The binder covers a patch of a DUF302 domain-containing protein from Acidihalobacter, made of β-strands, their adjoining loops and nearby helical segments. It is a 63-residue minibinder that meets this surface with its first two helices. All structures and effects on binding described here come from computational prediction, not laboratory measurement.

Target sequence: MISLLVVGLLGAEPAFAAKVTHIDIPATVVKLPLAKGVTPSEAIQSMKLRANFLNFKLVAHQDLSAQLKAMGAKHVRTLDIYQFCKPTVAYEMVSFNMAYAAYLPCRIAVVQGKHGHYWLTMLNPKLLLSRKMPPALKKSADSVIAGLMKIIKAGADGAL

Starting binder, the first working design: PTDDLTLDERNVYNQAIVIIEQQGLNSAEDEEFLIMSFIDDVDMDPARIRRVVQRAFADFRRR

Backbone model:
Amino acid sequence: MISLLVVGLLGAEPAFAAKVTHIDIPATVVKLPLAKGVTPSEAIQSMKLRANFLNFKLVAHQDLSAQLKAMGAKHVRTLDIYQFCKPTVAYEMVSFNMAYAAYLPCRIAVVQGKHGHYWLTMLNPKLLLSRKMPPALKKSADSVIAGLMKIIKAGADGAL
Amino acid sequence: PTDDLTLDERNVYNQAIVIIEQQGLNSAEDEEFLIMSFIDDVDMDPARIRRVVQRAFADFRRR
Repeated sequence: MISLLVVGLLGAEPAFAAKVTHIDIPATVVKLPLAKGVTPSEAIQSMKLRANFLNFKLVAHQDLSAQLKAMGAKHVRTLDIYQFCKPTVAYEMVSFNMAYAAYLPCRIAVVQGKHGHYWLTMLNPKLLLSRKMPPALKKSADSVIAGLMKIIKAGADGAL
Repeated sequence: PTDDLTLDERNVYNQAIVIIEQQGLNSAEDEEFLIMSFIDDVDMDPARIRRVVQRAFADFRRR
């Protein structure tokens, strides 16, 4: 009489995953409309010029609206992402805590609404500050935060 | 304070305060432009957006 059934584990849990909590996305961003009469092309040039003046590197450009058009989309509103950073400060922040690699380099996106208004948006860079940062790193991070605010403001204003 | 605002209204209010400060907005034309910009961005009744942005300007002017 053979009666041993091997009972397989019901729903063996996969590797533990972090519990997901929802954040209030609009509360986490800095968002500026382009000033009246400023084109997205002018905003982009103003950001690049200000970044260069402040010794920020343009390290990435992701034109998602162009990608969607290449895939066959016909009515694509602007979604165009620029990443500016000081690479040495970004590397020091990642060396302090690897989680910063998920947030850096900071992104400023050009986004168009349904009625043609343009916005510049980025993660509020003050959220990247930690009380545990060494004082020298915090000073460098504060300087980068101030620079990013100047860059996004220059873009929104069309300032040269 | 803004305790009487919903979460979505408070987000618009707080963003408007930042924009008014950063861009030096003051005129009635500036106010109308900002209202229309938020109407284009936020999925909320336009009348509510208008009231919240108008409140942000009023509160900013009292500083």

## Variant 1: Phe33 and Asp40

Binder Phe33 goes to Met and Asp40 to Glu, both in helix 2. The phenyl ring lies against target Ala35, Lys36 and His117, while the aspartate hydrogen-bonds to the target backbone from Lys114 to His117. In silico, the pair should lower affinity. No reliable pose emerges. Glutamate may overreach the loop, but the lost ring could equally be responsible.

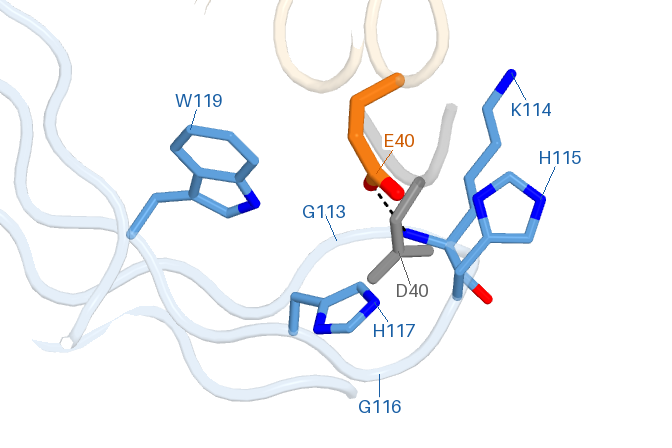
Asp40 to Glu beside target residues Gly113 to His117 and Trp119, with the old side chain gray, the new one orange and the target blue. Only one of the repeated predictions is pictured each time, with dashes for its possible hydrogen bonds; only those that persist from model to model count as bonds in the text.

## Variant 2: Phe38

Phe38 to Ser removes a helix 2 ring that rests on target Trp119. The predicted outcome is a complex of about the same stability. Serine only grazes Trp119, and binder Phe33 picks up target Pro33. The ring seems dispensable, perhaps because other binder residues also cover the tryptophan. The change is not kept.

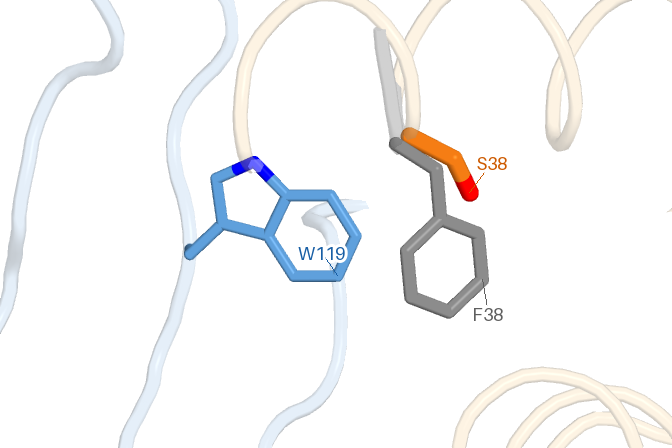
Phe38 to Ser beside target Trp119.

## Variant 3: Asn11

Asn11 to Asp alters a helix 1 residue that hydrogen-bonds to target Asp24 and lies against Pro26. Modelled affinity weakens, and the binder has no dependable placement. The likely reason is that an amide donor gives way to a carboxylate, which would repel Asp24.

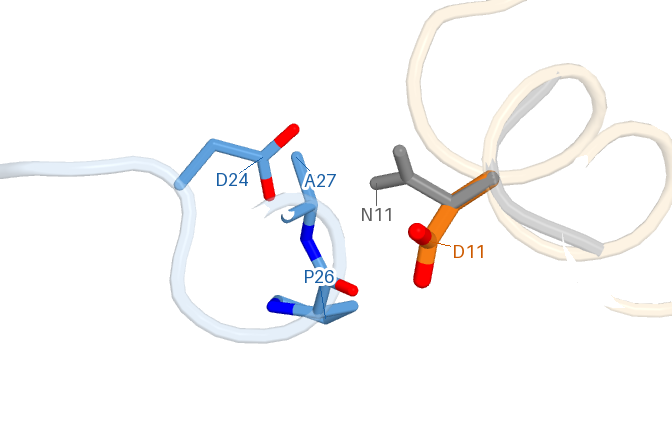
Asn11 to Asp, overlaid on the earlier pose, near target Asp24, Pro26 and Ala27.

## Variant 4: Phe33 and Asp41

Phe33 to Val shortens the side chain facing the target's Ala35 loop. Asp41 to Ile replaces a salt-bridge partner of target Lys31 that also touches Trp119. In silico, affinity should fall. The pose is uncertain, and either the missing charge or two β-branched residues, which suit helices poorly, could contribute.

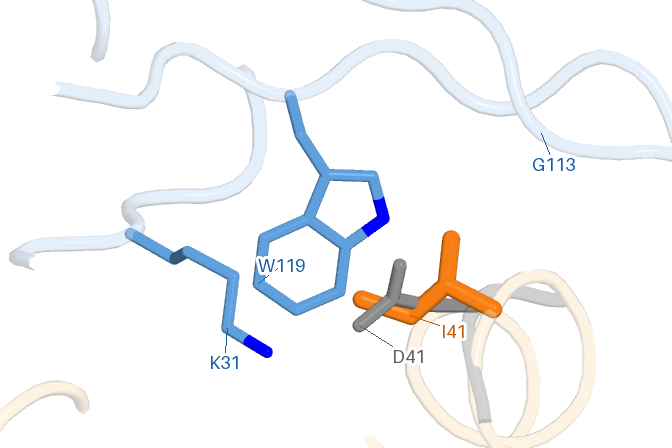
Asp41 to Ile near target Lys31, Gly113 and Trp119.

## Variant 5: Asp40 and Asp41

Asp40 to Met and Asp41 to Tyr replace the carboxylates that engage the target's Lys114 loop and Lys31. The predicted result is a less stable complex, without a trustworthy pose. Larger neutral side chains probably cannot reproduce those polar interactions, though the two effects are inseparable.

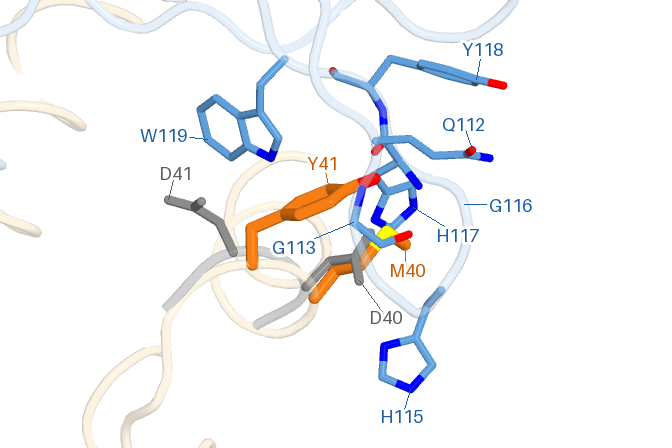
Asp40 to Met and Asp41 to Tyr, overlaid on the earlier pose, near target His115, His117 and Trp119.

## Variant 6: Ser37

Ser37 to Asp affects a helix 2 residue that sits against target Trp119 and hydrogen-bonds to it through the binder backbone. Predicted affinity drops, and no convincing pose is found. Aspartate holds its charge close to the helix, where it may be hard to solvate against the indole.

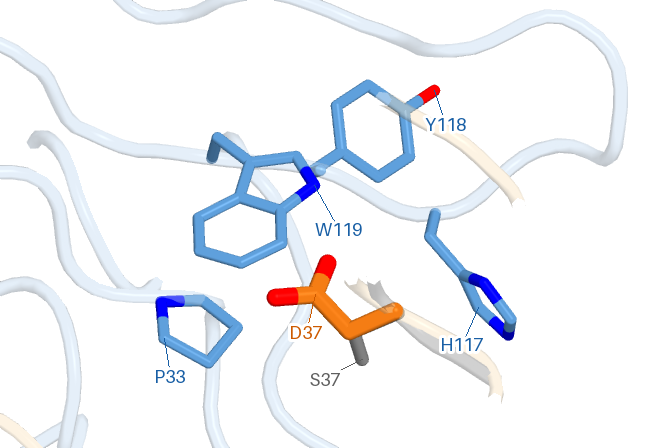
Ser37 to Asp, overlaid on the earlier pose, near target Pro33, His117 and Trp119.

## Variant 7: Leu7 and Asn11

Leu7 to Ala and Asn11 to Glu change two helix 1 residues that contact target Asp24. By calculation, they should reduce affinity. The binder's position is unresolved. An acid again faces Asp24, consistent with repulsion, although losing the leucine may also matter.

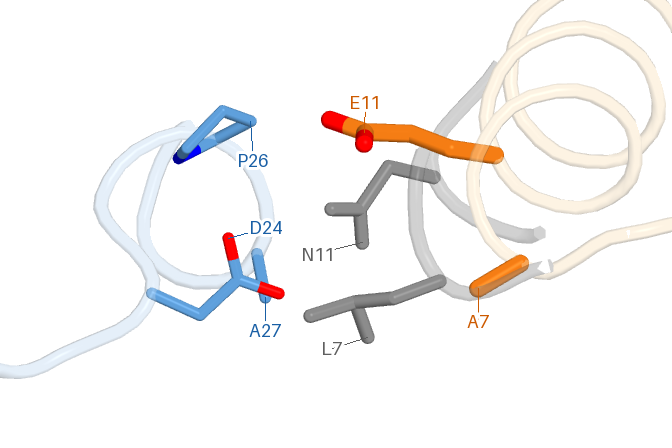
Leu7 to Ala and Asn11 to Glu near target Asp24, Pro26 and Ala27.

## Variant 8: Gln23 and Phe33

Gln23 to Val removes a helix 1 hydrogen bond to the backbone of target Pro33, and Phe33 to Leu removes the ring beside target His117. Together they destabilize the modelled complex, leaving no credible pose. Valine may be too short, or leucine a poor substitute for a flat ring.

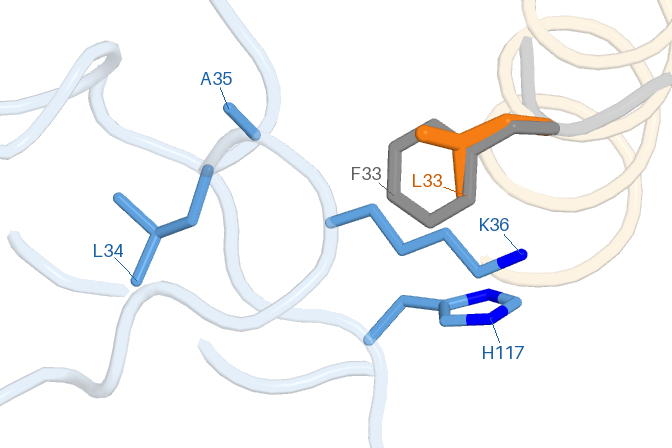
Phe33 to Leu, overlaid on the earlier pose, near target Ala35, Lys36 and His117.

## Variant 9: Ile19 and Phe33

Ile19 to Thr alters a helix 1 side chain nestled against target Leu32, Pro33 and Trp119, while Phe33 to Lys replaces the ring on target Lys36. Expected affinity weakens, with no settled pose. Threonine offers less nonpolar surface and lysine brings like charges together, so either could be costly.

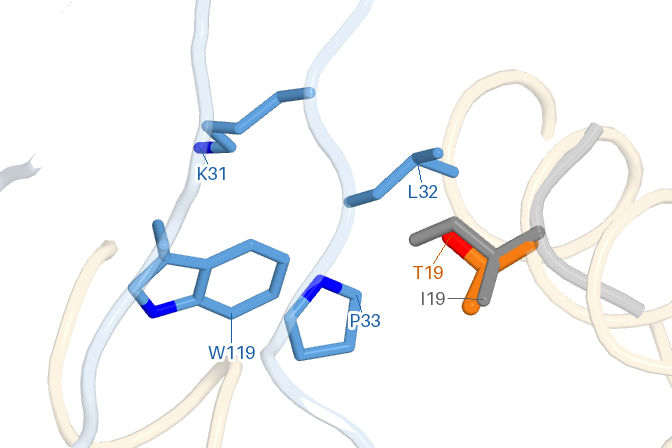
Ile19 to Thr near target Leu32, Pro33 and Trp119.

## Variant 10: Ile19 and Gln23

Ile19 to Lys and Gln23 to Arg change residues one helical turn apart, both contacting target Pro33. In silico, the pair should lower affinity. The binder is not reliably placed, plausibly because two positive charges now face a largely nonpolar patch.

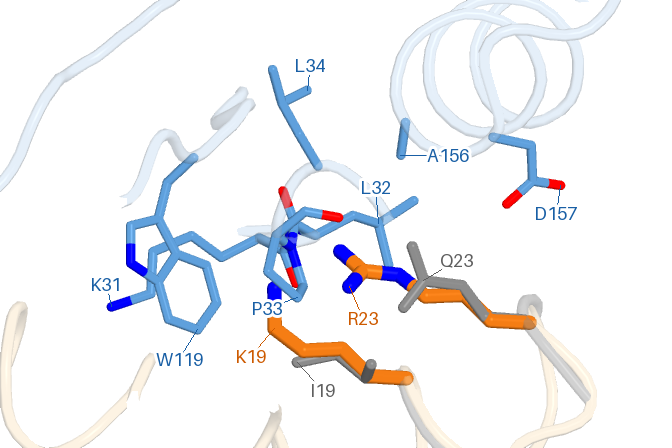
Ile19 to Lys and Gln23 to Arg, overlaid on the earlier pose, near target Leu32, Pro33 and Trp119.

## Variant 11: Val18

Val18 to Phe enlarges a helix 1 residue with no consistent target contact. The predicted outcome is a much more stable complex. The ring reaches target Val30, Leu32 and Met149, apparently burying hydrophobic surface that valine is too short to cover. This becomes the working design.

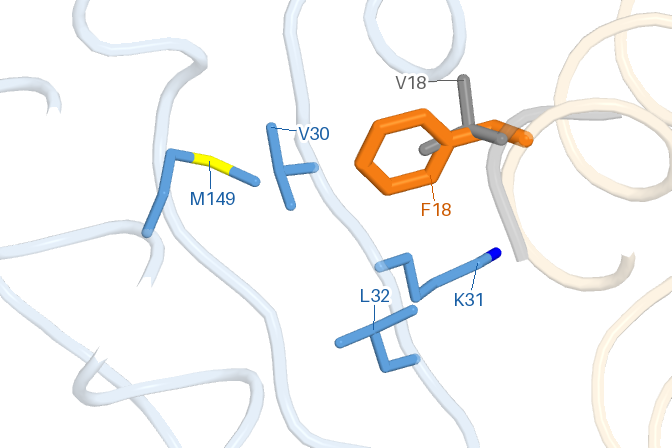
Val18 to Phe near target Val30, Leu32 and Met149.

## Variant 12: Phe18

Phe18 to Glu replaces that ring on target Val30, Leu32 and Met149 with a carboxylate. Predicted affinity falls sharply, and the pose becomes unreliable. Glutamate has length, but probably pays to shed water beside nonpolar side chains. Phe18 stays.

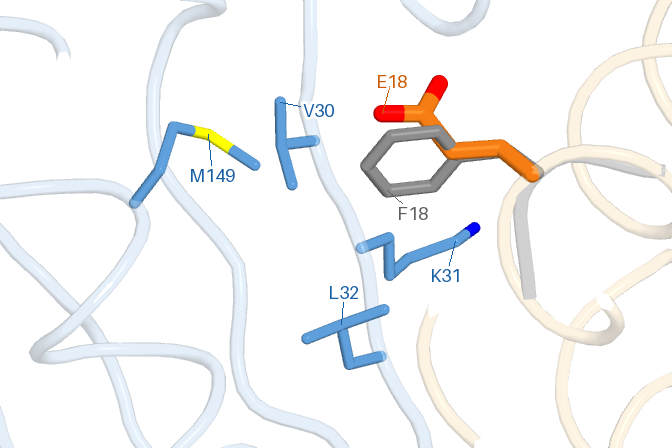
Phe18 to Glu near target Val30, Leu32 and Met149.

## Variant 13: Met36 and Ser37

Met36 to Asp changes a helix 2 residue that brushes target His117, and Ser37 to Glu changes one lying on Trp119. In silico, affinity should be about the same. Asp36 remains peripheral, while Glu37 contacts target Pro33, His117 and Trp119 and hydrogen-bonds to His117. Binder Asp40 adds hydrogen bonds to the loop, but Phe33 trades target Ala35, Lys36 and His117 for Pro33, so gains and losses may cancel.

Position 37 can thus hold an acid in this background, perhaps because glutamate carries its charge farther out than aspartate. Neither change is kept.

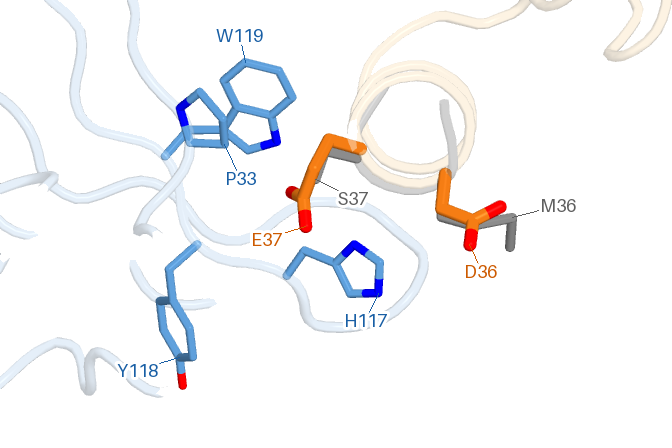
Met36 to Asp and Ser37 to Glu near target Pro33, His117 and Trp119.

## Variant 14: Phe33 and Met36

Phe33 to Tyr adds a hydroxyl to the ring against target Ala35, Lys36 and His117, and Met36 to Glu alters the marginal His117 contact. The pair stabilizes the predicted complex. Tyr33 retains the packing and adds a hydrogen bond to the backbone of target Leu34, while Glu36 hardly meets the target. That bond is a plausible explanation, though neither change is tested alone. Both enter the working design.

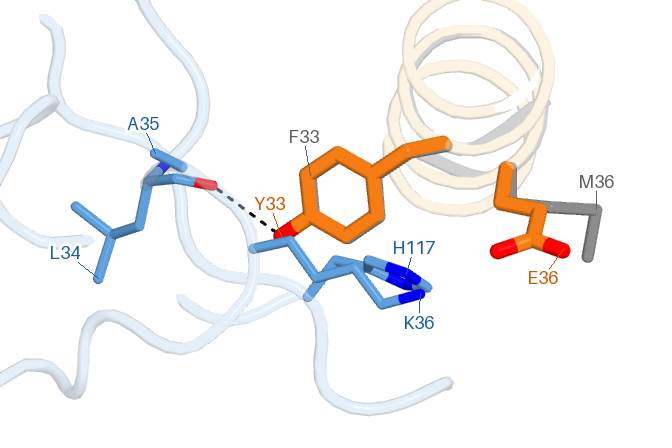
Phe33 to Tyr and Met36 to Glu near target Leu34, Ala35, Lys36 and His117.

## Variant 15: Ile19 and Asp40

Ile19 to Lys changes the contact with target Pro33 and Trp119, and Asp40 to Asn neutralizes the residue bound to the Lys114 loop. Computed affinity weakens greatly, with no dependable pose. Lysine may be buried unfavorably, and asparagine accepts hydrogen bonds less well than aspartate, but their shares are unknown.

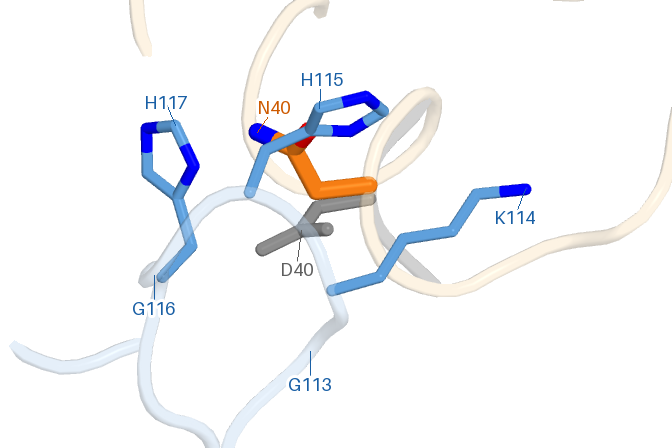
Asp40 to Asn, overlaid on the earlier pose, beside target residues Gly113 to His117.

## Variant 16: Gln23 and Ser37

Gln23 to Met gives up the hydrogen bond to target Pro33, and Ser37 to Ala removes a hydroxyl beside Trp119. In silico, they should raise affinity. Met23 spreads across target Leu32, Pro33, Ala35 and Ala156. Ala37 keeps the backbone hydrogen bond and fits against His117 and Trp119, while binder Gln22 loses its backbone bond to target Lys153. Added nonpolar packing seems to outweigh the lost bonds, although the credit cannot be divided. Both changes carry forward.

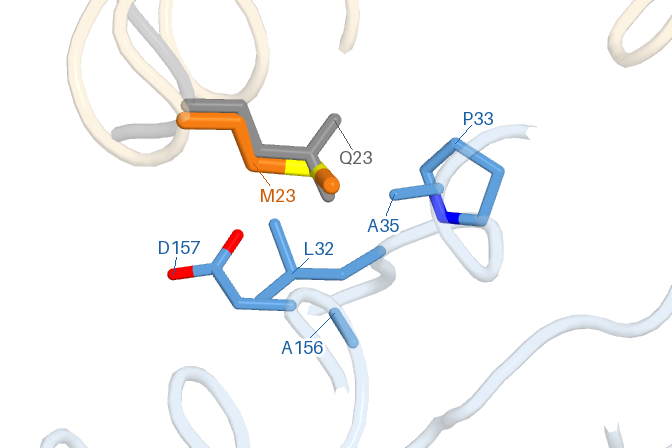
Gln23 to Met near target Leu32, Pro33, Ala35 and Ala156.

## Variant 17: Gln22

Gln22 to Asn shortens a helix 1 residue that now only skims target Leu32, Met149 and Lys153. The modelled complex is about as stable as before. Asparagine retains just a faint contact with Lys153, suggesting that this side chain contributes little. Gln22 stays.

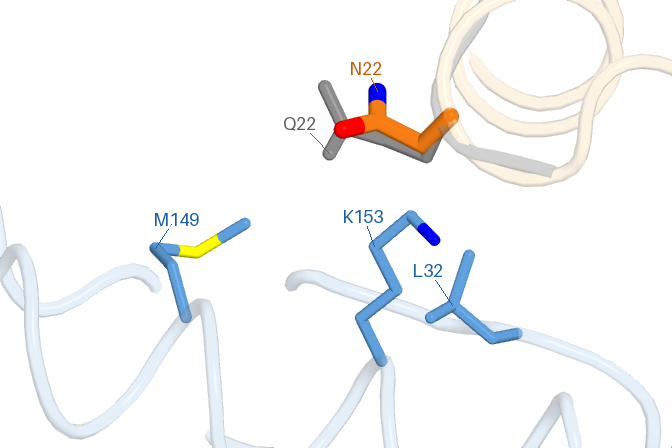
Gln22 to Asn near target Leu32, Met149 and Lys153.

## What the target wants

The best design overall is variant 16, carrying Phe18, Met23, Tyr33, Glu36 and Ala37. It has a confidently modelled interface and is predicted to bind far better than the start.

Final binder: PTDDLTLDERNVYNQAIFIIEQMGLNSAEDEEYLIEAFIDDVDMDPARIRRVVQRAFADFRRR

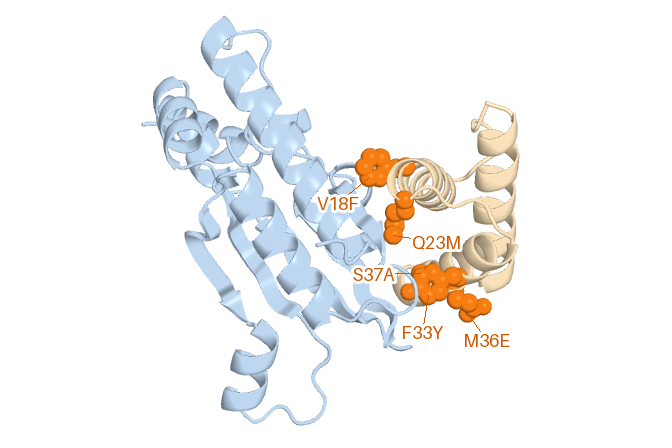
The final complex, with the target pale blue, the binder pale orange and side chains that differ from the start as orange spheres.

The predictions favor a hydrophobic face on helix 1, centered on target Leu32. The clearest case is an aromatic ring at binder position 18, flanked by Ile19 and a long nonpolar side chain at 23. On helix 2 they favor tyrosine at 33 for packing and a backbone hydrogen bond, and a small residue at 37 against target Trp119.

Polar contacts frame this core: binder Asn11 with target Asp24, Gln15 (never varied) with the Pro26 backbone, Asp40 with the Lys114 loop, and Asp41 with Lys31. The side chains at binder positions 22, 36 and 38 appear more tolerant.

The predictions disfavor an acid at binder position 11 or 18, and aspartate at 37. They also argue against polar residues at 19, nonaromatic ones at 33 and replacing Asp40 or Asp41, though that evidence comes only from paired changes.